# Designing a minibinder against a Planctomycetaceae SRPBCC family protein

Target, an SRPBCC family protein from a Planctomycetaceae bacterium: MPSHTVEAVAQISNPPEDVIAYVANAQNRTLYLAPLTSISNVQGESTEVGSSWSWCWSMLGIDFEGVGTCTQYEAGKCYAFKTEGGIESTFTYRVEADGNGSTLTITVDFETPAAVLALPGGEGLLEKLEQSEAETTVQNLKSILDQ

Starting binder, 81 residues: SREAAFKEFLFDANIAARYIFPDDEDLAREFMQFLKDAEARGELKGFRGRRIDFNDPEDAREFLRIIEENLEEFREELRRR

Structure prediction before any mutation:
């Protein structure tokens, strides 16, 4: 399956440790991932690599369910997880110190669904949609964390 | 099961709906609801309760035919409103 990457960046007025701690906390995830309607069945500590959770994601008013798994954690630097059950994706949140705050970079690596490959121009449309979601997410986090 | 196959169909149809209505998210959402309601009434045209293998060109054509037929029904319903 072809894979693609989109990236969004924002400046956050909070230290790197606080940004990563916020993102890594499963209790916060529905607040910054707008289509995510619920998290359940949390297995393990959310910062533990291999910890997992069930998710519910709303797309055009239809709910889809799947599993997320933490793939990377480094306090104050990185939090990453993969999702299965929808568009197979890996979400990576990286921060670097930037003055008294942080530069947050969100990277989404996703595999193109077979149905998209059947549509002329479908890969380009999907990439635009994923880019828009990444930008929305980074702006949501900026809004939340710029106190 | 038919239920499982329909859930996969809805995922694929969601992508198709965004392609059909790229500038009208509300209409795409209405089409998705139309498909869901049609299956609940046993009126989803062409859907046979089986998974589509998009690596099979005949299955891909079947999926697009299901979408086209139900899109036509959806547009006729809109005209009656």
């Amino acid at each position: 399956m072809p894979s693609h990457t989109v990236e969004a960046v924002a400046q956050i007025s909070n230290p790197p440790e606080d940004v990563i701690a916020y993102v890594a906390n499963a209790q916060n995830r529905t607040l910054y991932l707008a289509p995510l309607t619920s998290i359940s069945n949390v297995q393990g500590e959310s910062t533990e690599v291999g910890s997992s959770w069930s998710w519910c994601w709303s797309m055009l008013g239809i709910d889809f369910e799947g599993v997320g798994t933490c793939t990377q954690y480094e306090a104050g630097k990185c939090y990453a997880f993969k999702t299965e059950g929808g568009i197979e994706s890996t979400f990576t949140y990286r921060v670097e110190a930037d003055g008294n705050g942080s530069t947050l970079t969100i990277t989404v690596d996703f595999e193109t669904p077979a149905a998209v490959l059947a549509l002329p121009g479908g890969e380009g449309l999907l990439e635009k949609l994923e880019q828009s979601e990444a930008e929305t997410t980074v702006q949501n986090l900026k809004s939340i964390l710029d106190q | 099961s038919r239920e499982a196959a329909f859930k996969e169909f809805l995922f694929d149809a969601n992508i198709a709906a965004r392609y059909i209505f790229p500038d009208d998210e509300d209409l795409a959402r209405e089409f998705m609801q139309f498909l869901k309601d049609a299956e609940a009434r046993g009126e989803l045209k062409g859907f046979r309760g089986r998974r589509i293998d998009f690596n099979d060109p005949e299955d891909a054509r079947e999926f697009l035919r299901i979408i086209e037929e139900n899109l036509e029904e959806f547009r006729e319903e809109l005209r009656r409103r």

The site was largely nonpolar. On one side lay the target's Met59, Leu60, Ile62 and Phe64, in two strands and their connecting loop. On the other, a mostly helical stretch ran from Pro113 to Leu129, with Gly86 and Ile87 in a nearby loop. The starting binder met this surface with helix 1, one face of helix 2 and the loop residue Phe54.

All structures and binding outcomes here were computer predictions, not measurements. Each mutant was built from and compared with the incumbent, the best design up to that point.

## 1. Y19I

The Y19I mutant's predicted binding paralleled the incumbent's. In helix 1 of the binder, Tyr19 had rested against the target's Leu119, Pro120 and Leu125 and hydrogen-bonded to the Pro120 backbone. Isoleucine gave up Pro120, kept both leucines and reached Val116 and Gly122. The binder's Lys36 and Leu64 also picked up target Ile62 and Leu119, respectively. The added nonpolar contact may have offset the lost hydrogen bond. The incumbent stayed.

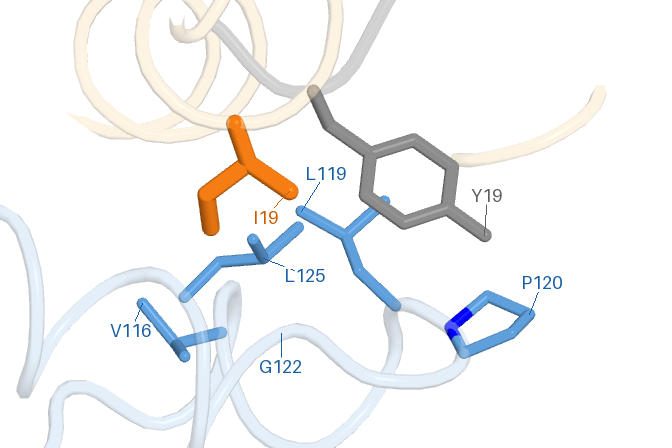
Y19I beside target Val116, Leu119, Pro120 and Leu125, with the old side chain gray, the new one orange and target residues blue. Each close-up shows one of several predicted models, with close polar atoms joined by dashes; some don't hold up in repeat predictions, and the text doesn't count them.

## 2. R29K and N55D

The change was R29K with N55D, and the predicted hold on the target was tighter. Lys29 in binder helix 2 lay against target Leu60, as the arginine had. Loop position 55 made no lasting target contact as either asparagine or aspartate, so the contacts did not explain the gain. Both substitutions were carried forward.

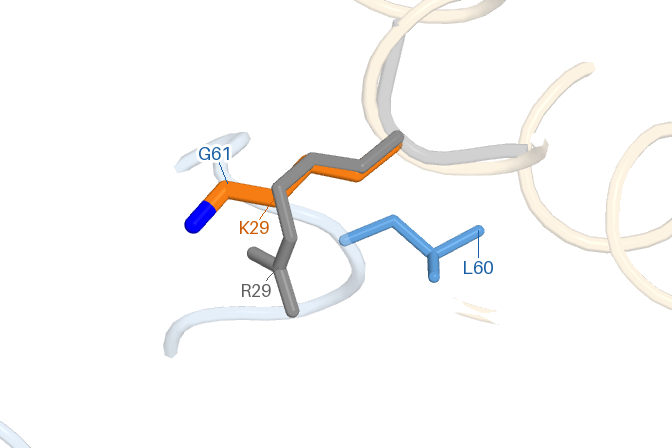
R29K near target Leu60 and Gly61.

## 3. N14S and R18Q

N14S with R18Q probably impaired binding severely, according to the prediction. In binder helix 1, Asn14 had hydrogen-bonded to the backbone of target Met59 and touched Met59, Leu60 and Phe64, while Arg18 had lain against Leu60 and Leu129. The mutant could not be placed reliably on the target, leaving no new contacts to read. Both side chains became shorter, but their effects could not be separated. The pair was dropped.

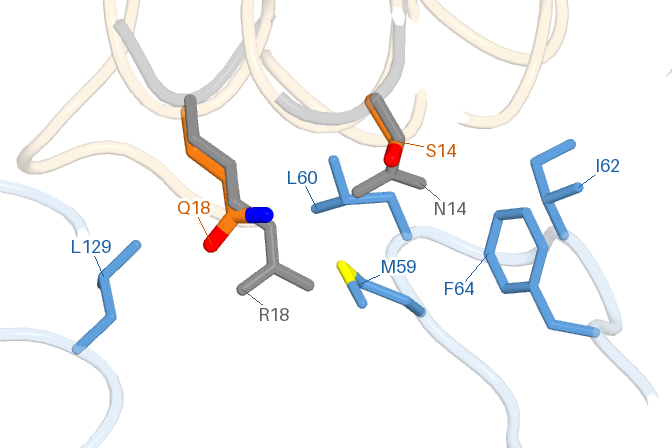
N14S and R18Q with target Met59, Leu60, Phe64 and Leu129.

## 4. L10V and D12V

The mutant carrying L10V and D12V was predicted to bind less strongly than the incumbent. In binder helix 1, Val10 only grazed target Ile62 and Phe64, like the leucine before it. Val12 kept the aspartate's contact with Ala115 and added Leu119. Elsewhere, the binder's Ile15 lost Pro113, and its Phe54 lost Ala114 and Ala118. Valine is a poor helix former, so the pair may have unsettled this part of the helix. Neither was kept.

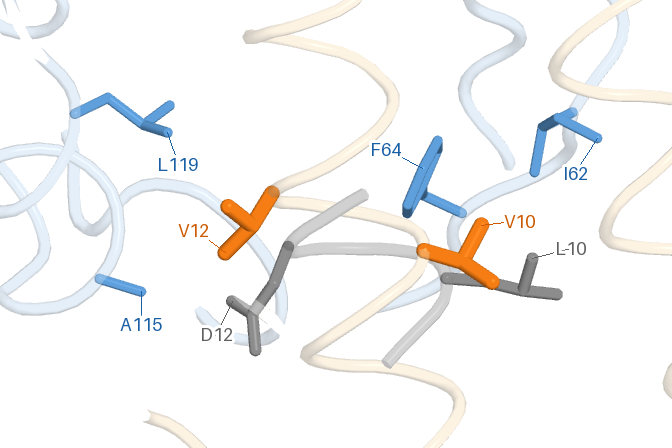
L10V and D12V with target Ile62, Phe64, Ala115 and Leu119.

## 5. Y19W and L64A

Against the target, the Y19W and L64A mutant was predicted to perform worse than the incumbent. No trustworthy bound arrangement emerged. Tryptophan may have been too bulky for Tyr19's place by target Leu119, Pro120 and Leu125. Leu64 in binder helix 3 had only brushed Ala118 and Leu119, but trimming it could also have weakened the binder's own fold. Both substitutions were discarded.

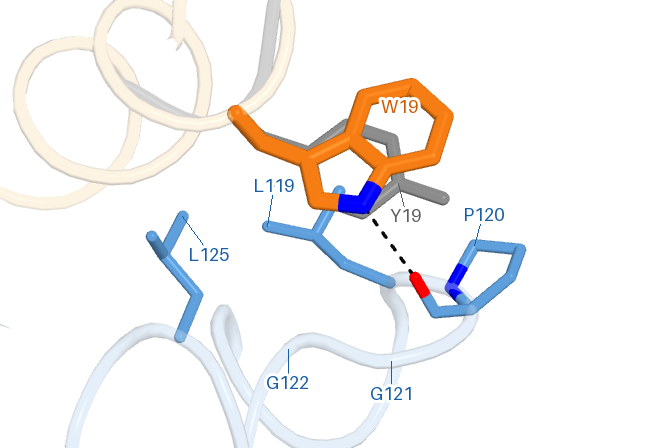
Y19W beside target Leu119, Pro120 and Leu125.

## 6. L10A and F11Y

Predicted binding of the L10A and F11Y mutant fell far below the incumbent's, and its position on the target was uncertain. The binder's Leu10 had been marginal at target Ile62 and Phe64, whereas Phe11 had nestled among Phe64, Gly86, Ile87 and Pro113. A hydroxyl could be costly in such nonpolar surroundings, although the shortening at position 10 may have contributed. The incumbent stayed.

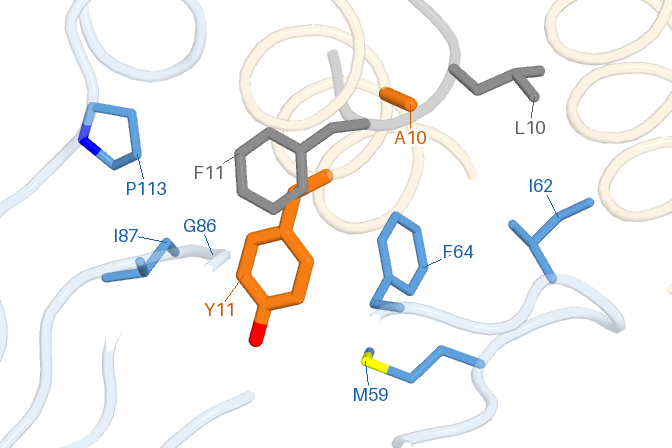
L10A and F11Y with target Ile62, Phe64, Ile87 and Pro113.

## 7. Y19F and F54V

Here the change was Y19F with F54V, and the modelled hold was far looser, with no dependable placement. Phenylalanine at binder position 19 lacked the hydroxyl that could bond to target Pro120. Valine at 54 removed a ring that had covered Ala114, Ala115 and Ala118. Since Y19I had been tolerated without that hydrogen bond, suspicion leaned toward F54V. Neither was retained.

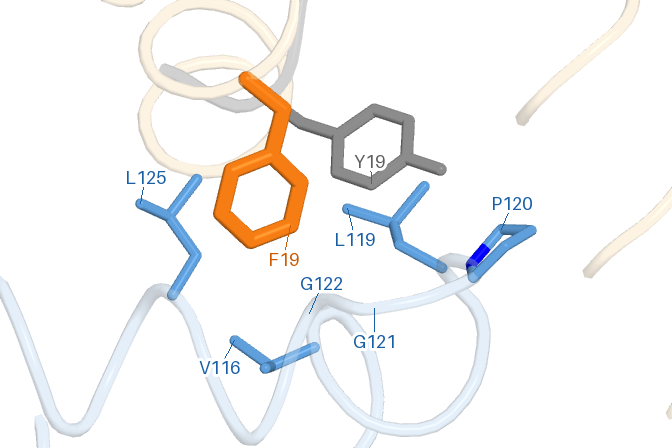
Y19F with target Val116, Leu119, Pro120 and Leu125.

## 8. Y19Q and M32F

By the prediction, Y19Q with M32F probably did great harm to binding. The model found no convincing complex. Glutamine put a polar amide where the binder's Tyr19 ring had met target Leu119 and Leu125. In helix 2, a rigid ring replaced the flexible Met32 that had fitted against Leu60 and Ile62. Either could have spoiled the fit, and both were dropped.

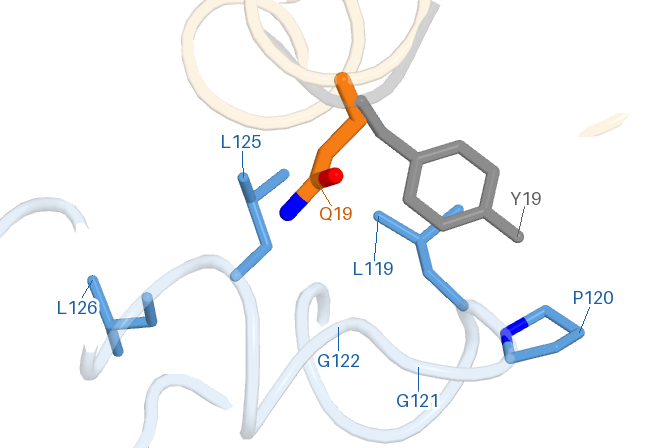
Y19Q, laid onto the earlier design's pose, with target Leu119, Pro120 and Leu125.

## 9. L10M, D12F and P57M

The mutant combining L10M, D12F and P57M was expected to bind more strongly than the incumbent. The binder's Met10 settled on target Ile62, which leucine had only skimmed. Phe12 exchanged the aspartate's Ala115 contact for Ile87 and Pro113, plausibly a better chemical match than a charged group offered. Met57 in helix 3 lightly touched Ala114, where proline had made no lasting target contact.

The binder's Glu25 gained Leu60, and the Phe54 backbone formed hydrogen bonds with the backbones of Ala114 and Ala115. Ile15 and Phe54 lost the same contacts as in mutant 4, suggesting that those contacts were dispensable. No single substitution could be credited, and all three were carried forward.

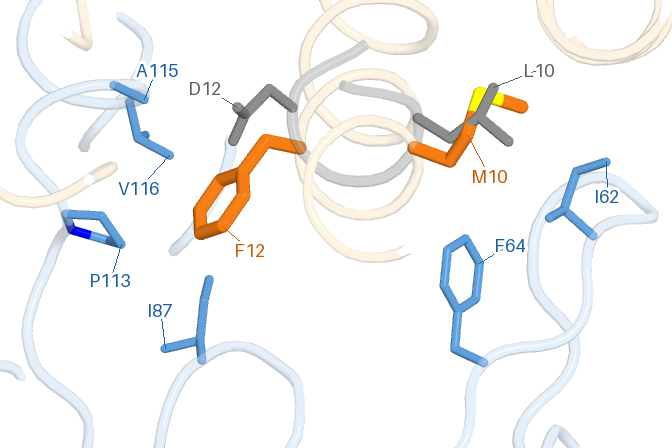
L10M and D12F with target Ile62, Ile87, Pro113 and Ala115.

## 10. N14S

N14S alone performed better against the target than the incumbent in the prediction. The binder's Asn14 had hydrogen-bonded to the Met59 backbone and pressed on Met59 and Leu60. Serine lost that bond and barely reached Met59, Leu60 and Phe64, so the contacts did not account for the gain. The failure of mutant 3 presumably depended on its partner substitution or the earlier background. Ser14 was kept.

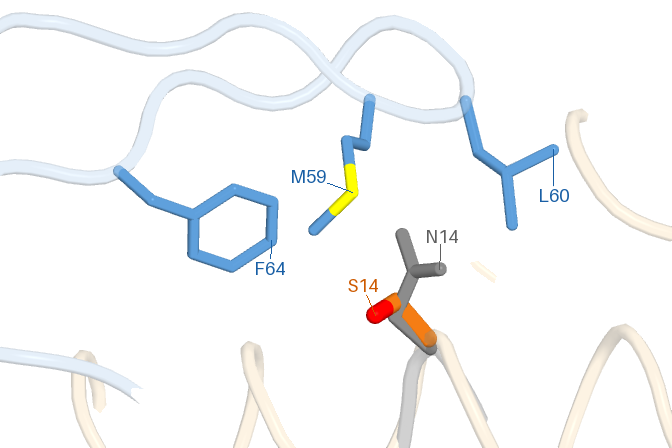
N14S near target Met59, Leu60 and Phe64.

## 11. A28S and L64F

The A28S and L64F mutant underperformed the incumbent in predicted binding. Ser28 in binder helix 2 still met target Leu60, but brought a hydroxyl to a nonpolar contact. The binder's new Phe64 kept Leu119 and traded Ala118 for Ala115. Its Ala60 lost Ala114 and its Phe63 lost Ala115, while Asp55 gained target Met1. The larger ring may have nudged helix 3 out of place. Neither substitution was kept.

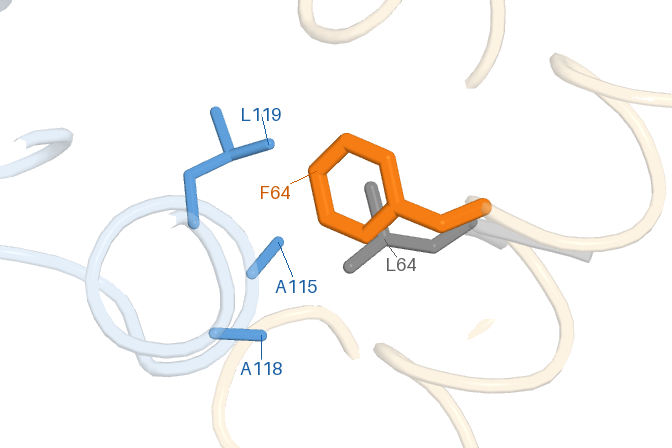
L64F with target Ala115, Ala118 and Leu119.

## 12. M10W, R18I and F54V

With the change to M10W, R18I and F54V, the computed hold became much looser. The binder's Trp10 lost methionine's contact with target Ile62 and only brushed Phe64. Ile18 kept Leu60 but touched Leu125 in place of Leu129. Val54 preserved the backbone hydrogen bonds and the Ala115 contact. F54V had now appeared in two large predicted losses, though never alone. All three were discarded.

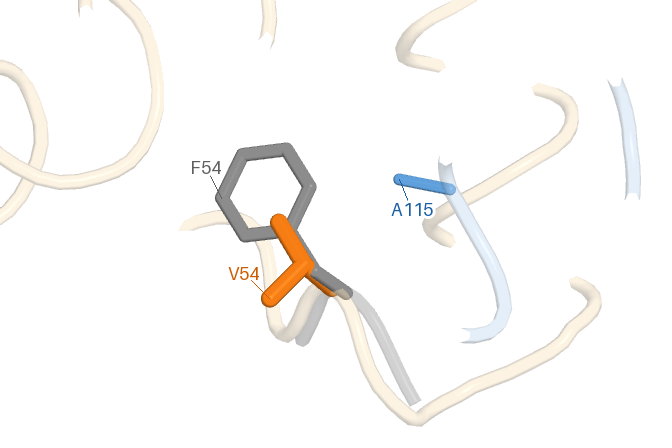
F54V beside target Ala115.

## 13. F54L

F54L probably weakened binding greatly, as modelled. Leucine in this binder loop kept the backbone hydrogen bond to target Ala114, but lost both the bond to Ala115 and the side-chain contact there. This isolated position 54 as sensitive. Because valine had kept those contacts in another poor mutant, the ring may also have mattered for supporting the loop itself. Phe54 stayed.

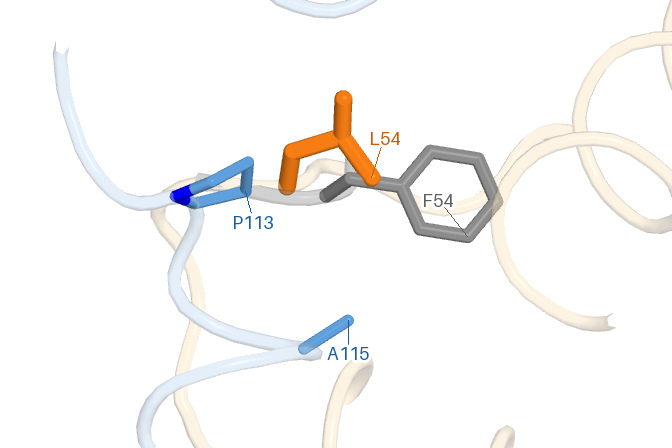
F54L near target Pro113 and Ala115.

## 14. M10F and F63W

The M10F and F63W mutant was computed to bind less strongly than the incumbent. The binder's Phe10 only grazed target Ile62 and Phe64, where methionine had sat firmly on Ile62. Trp63 in helix 3 touched Ala115 as phenylalanine had, and binder Ala16 gained Leu119. As with M10W, a ring seemed to fit less well than a flexible chain, though F63W could have shared the blame. Both were dropped.

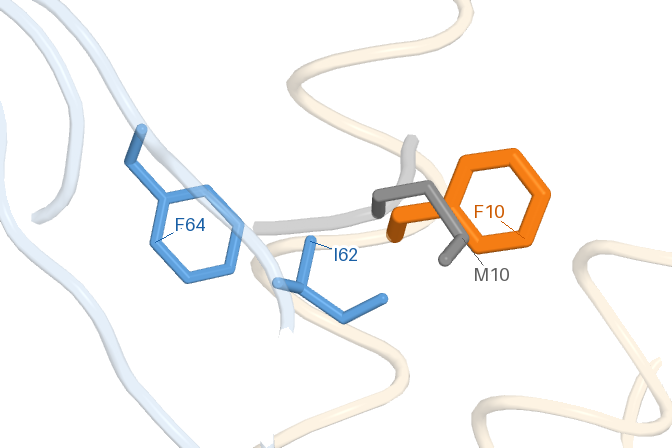
M10F with target Ile62 and Phe64.

## 15. A17L

Against the target, A17L was predicted to perform far worse than the incumbent. Position 17 in binder helix 1 made only slight contact with target Leu60, before and after. The neighboring Arg18 lost Leu60, however, while Met10 gained Phe64. The extra bulk may have disturbed how the binder closed around Leu60. Ala17 stayed.

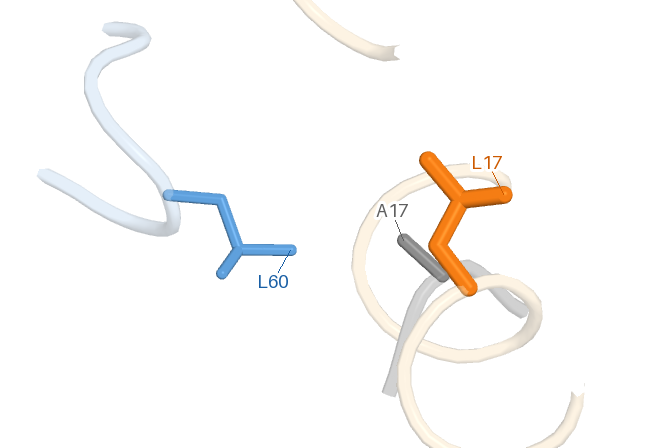
A17L beside target Leu60.

## 16. A16V and R18Q

Predicted binding of the A16V and R18Q mutant surpassed the incumbent's. In binder helix 1, Val16 lightly touched target Leu119, where alanine had made no consistent contact. Gln18 kept arginine's contacts with Leu60 and Leu129, and Met10 gained Phe64. A neutral side chain may have suited these leucines, but neither substitution was isolated. Both were kept. N14S and R18Q, unfavorable together in mutant 3, now coexisted, suggesting that their effect depended on the rest of the binder.

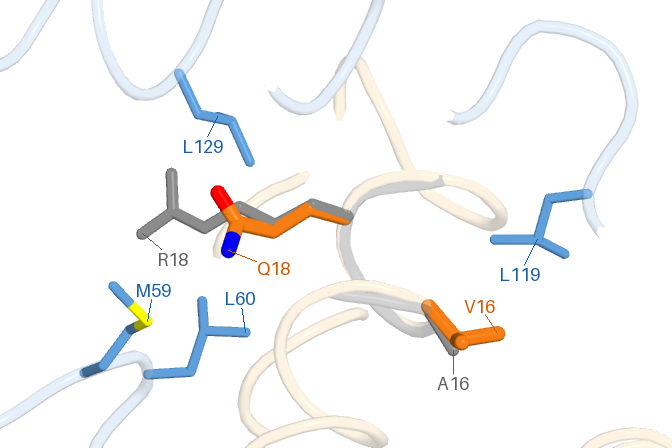
A16V and R18Q with target Leu60, Leu119 and Leu129.

## What the target wants from a binder

The best design was mutant 16: SREAAFKEFMFFASIVAQYIFPDDEDLAKEFMQFLKDAEARGELKGFRGRRIDFDDMEDAREFLRIIEENLEEFREELRRR

It carried L10M, D12F, N14S, A16V, R18Q, R29K, N55D and P57M. Its predicted binding was far better than the start's, and its interface was modelled with confidence.

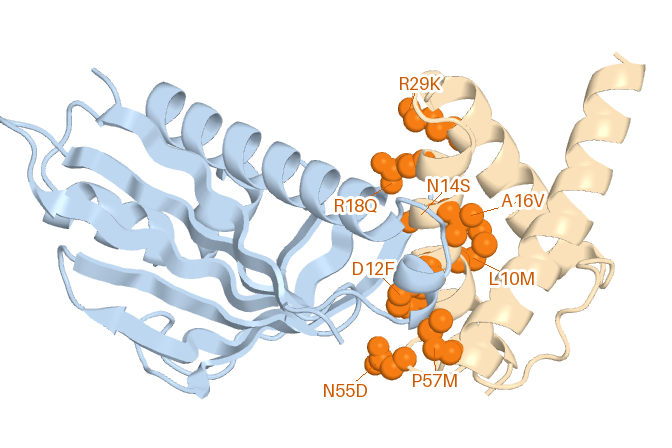
The final complex, with the target pale blue, the binder pale orange and side chains that differ from the start as orange spheres.

The predictions favored broad nonpolar coverage from binder helix 1. Flexible Met10 lay on target Ile62 and Phe64, Phe11 on Trp57, Phe64, Gly86 and Ile87, Phe12 on Pro113, and Ile15 on Ile87 and Val116. Position 19 accepted tyrosine or isoleucine against Leu119 and Leu125. Binder Lys7 added a salt bridge to Glu65, though it was never varied.

Around target Leu60, the favored binder had small residues at 14, 17 and 28, with Gln18, Lys29 and Met32 supplying longer chains. At Ala114 and Ala115, the predictions favored Phe54 with its backbone hydrogen bonds. Binder Met57, Ala60, Phe63 and Leu64 covered the target helix from Ala114 to Leu119.

The clearest things to avoid were leucine at binder position 17 and a smaller aliphatic residue at 54. Rings at 10 or 32, tyrosine at 11, serine at 28, tryptophan or glutamine at 19 and replacements of Leu64 were also disfavored, but only in combination with other substitutions.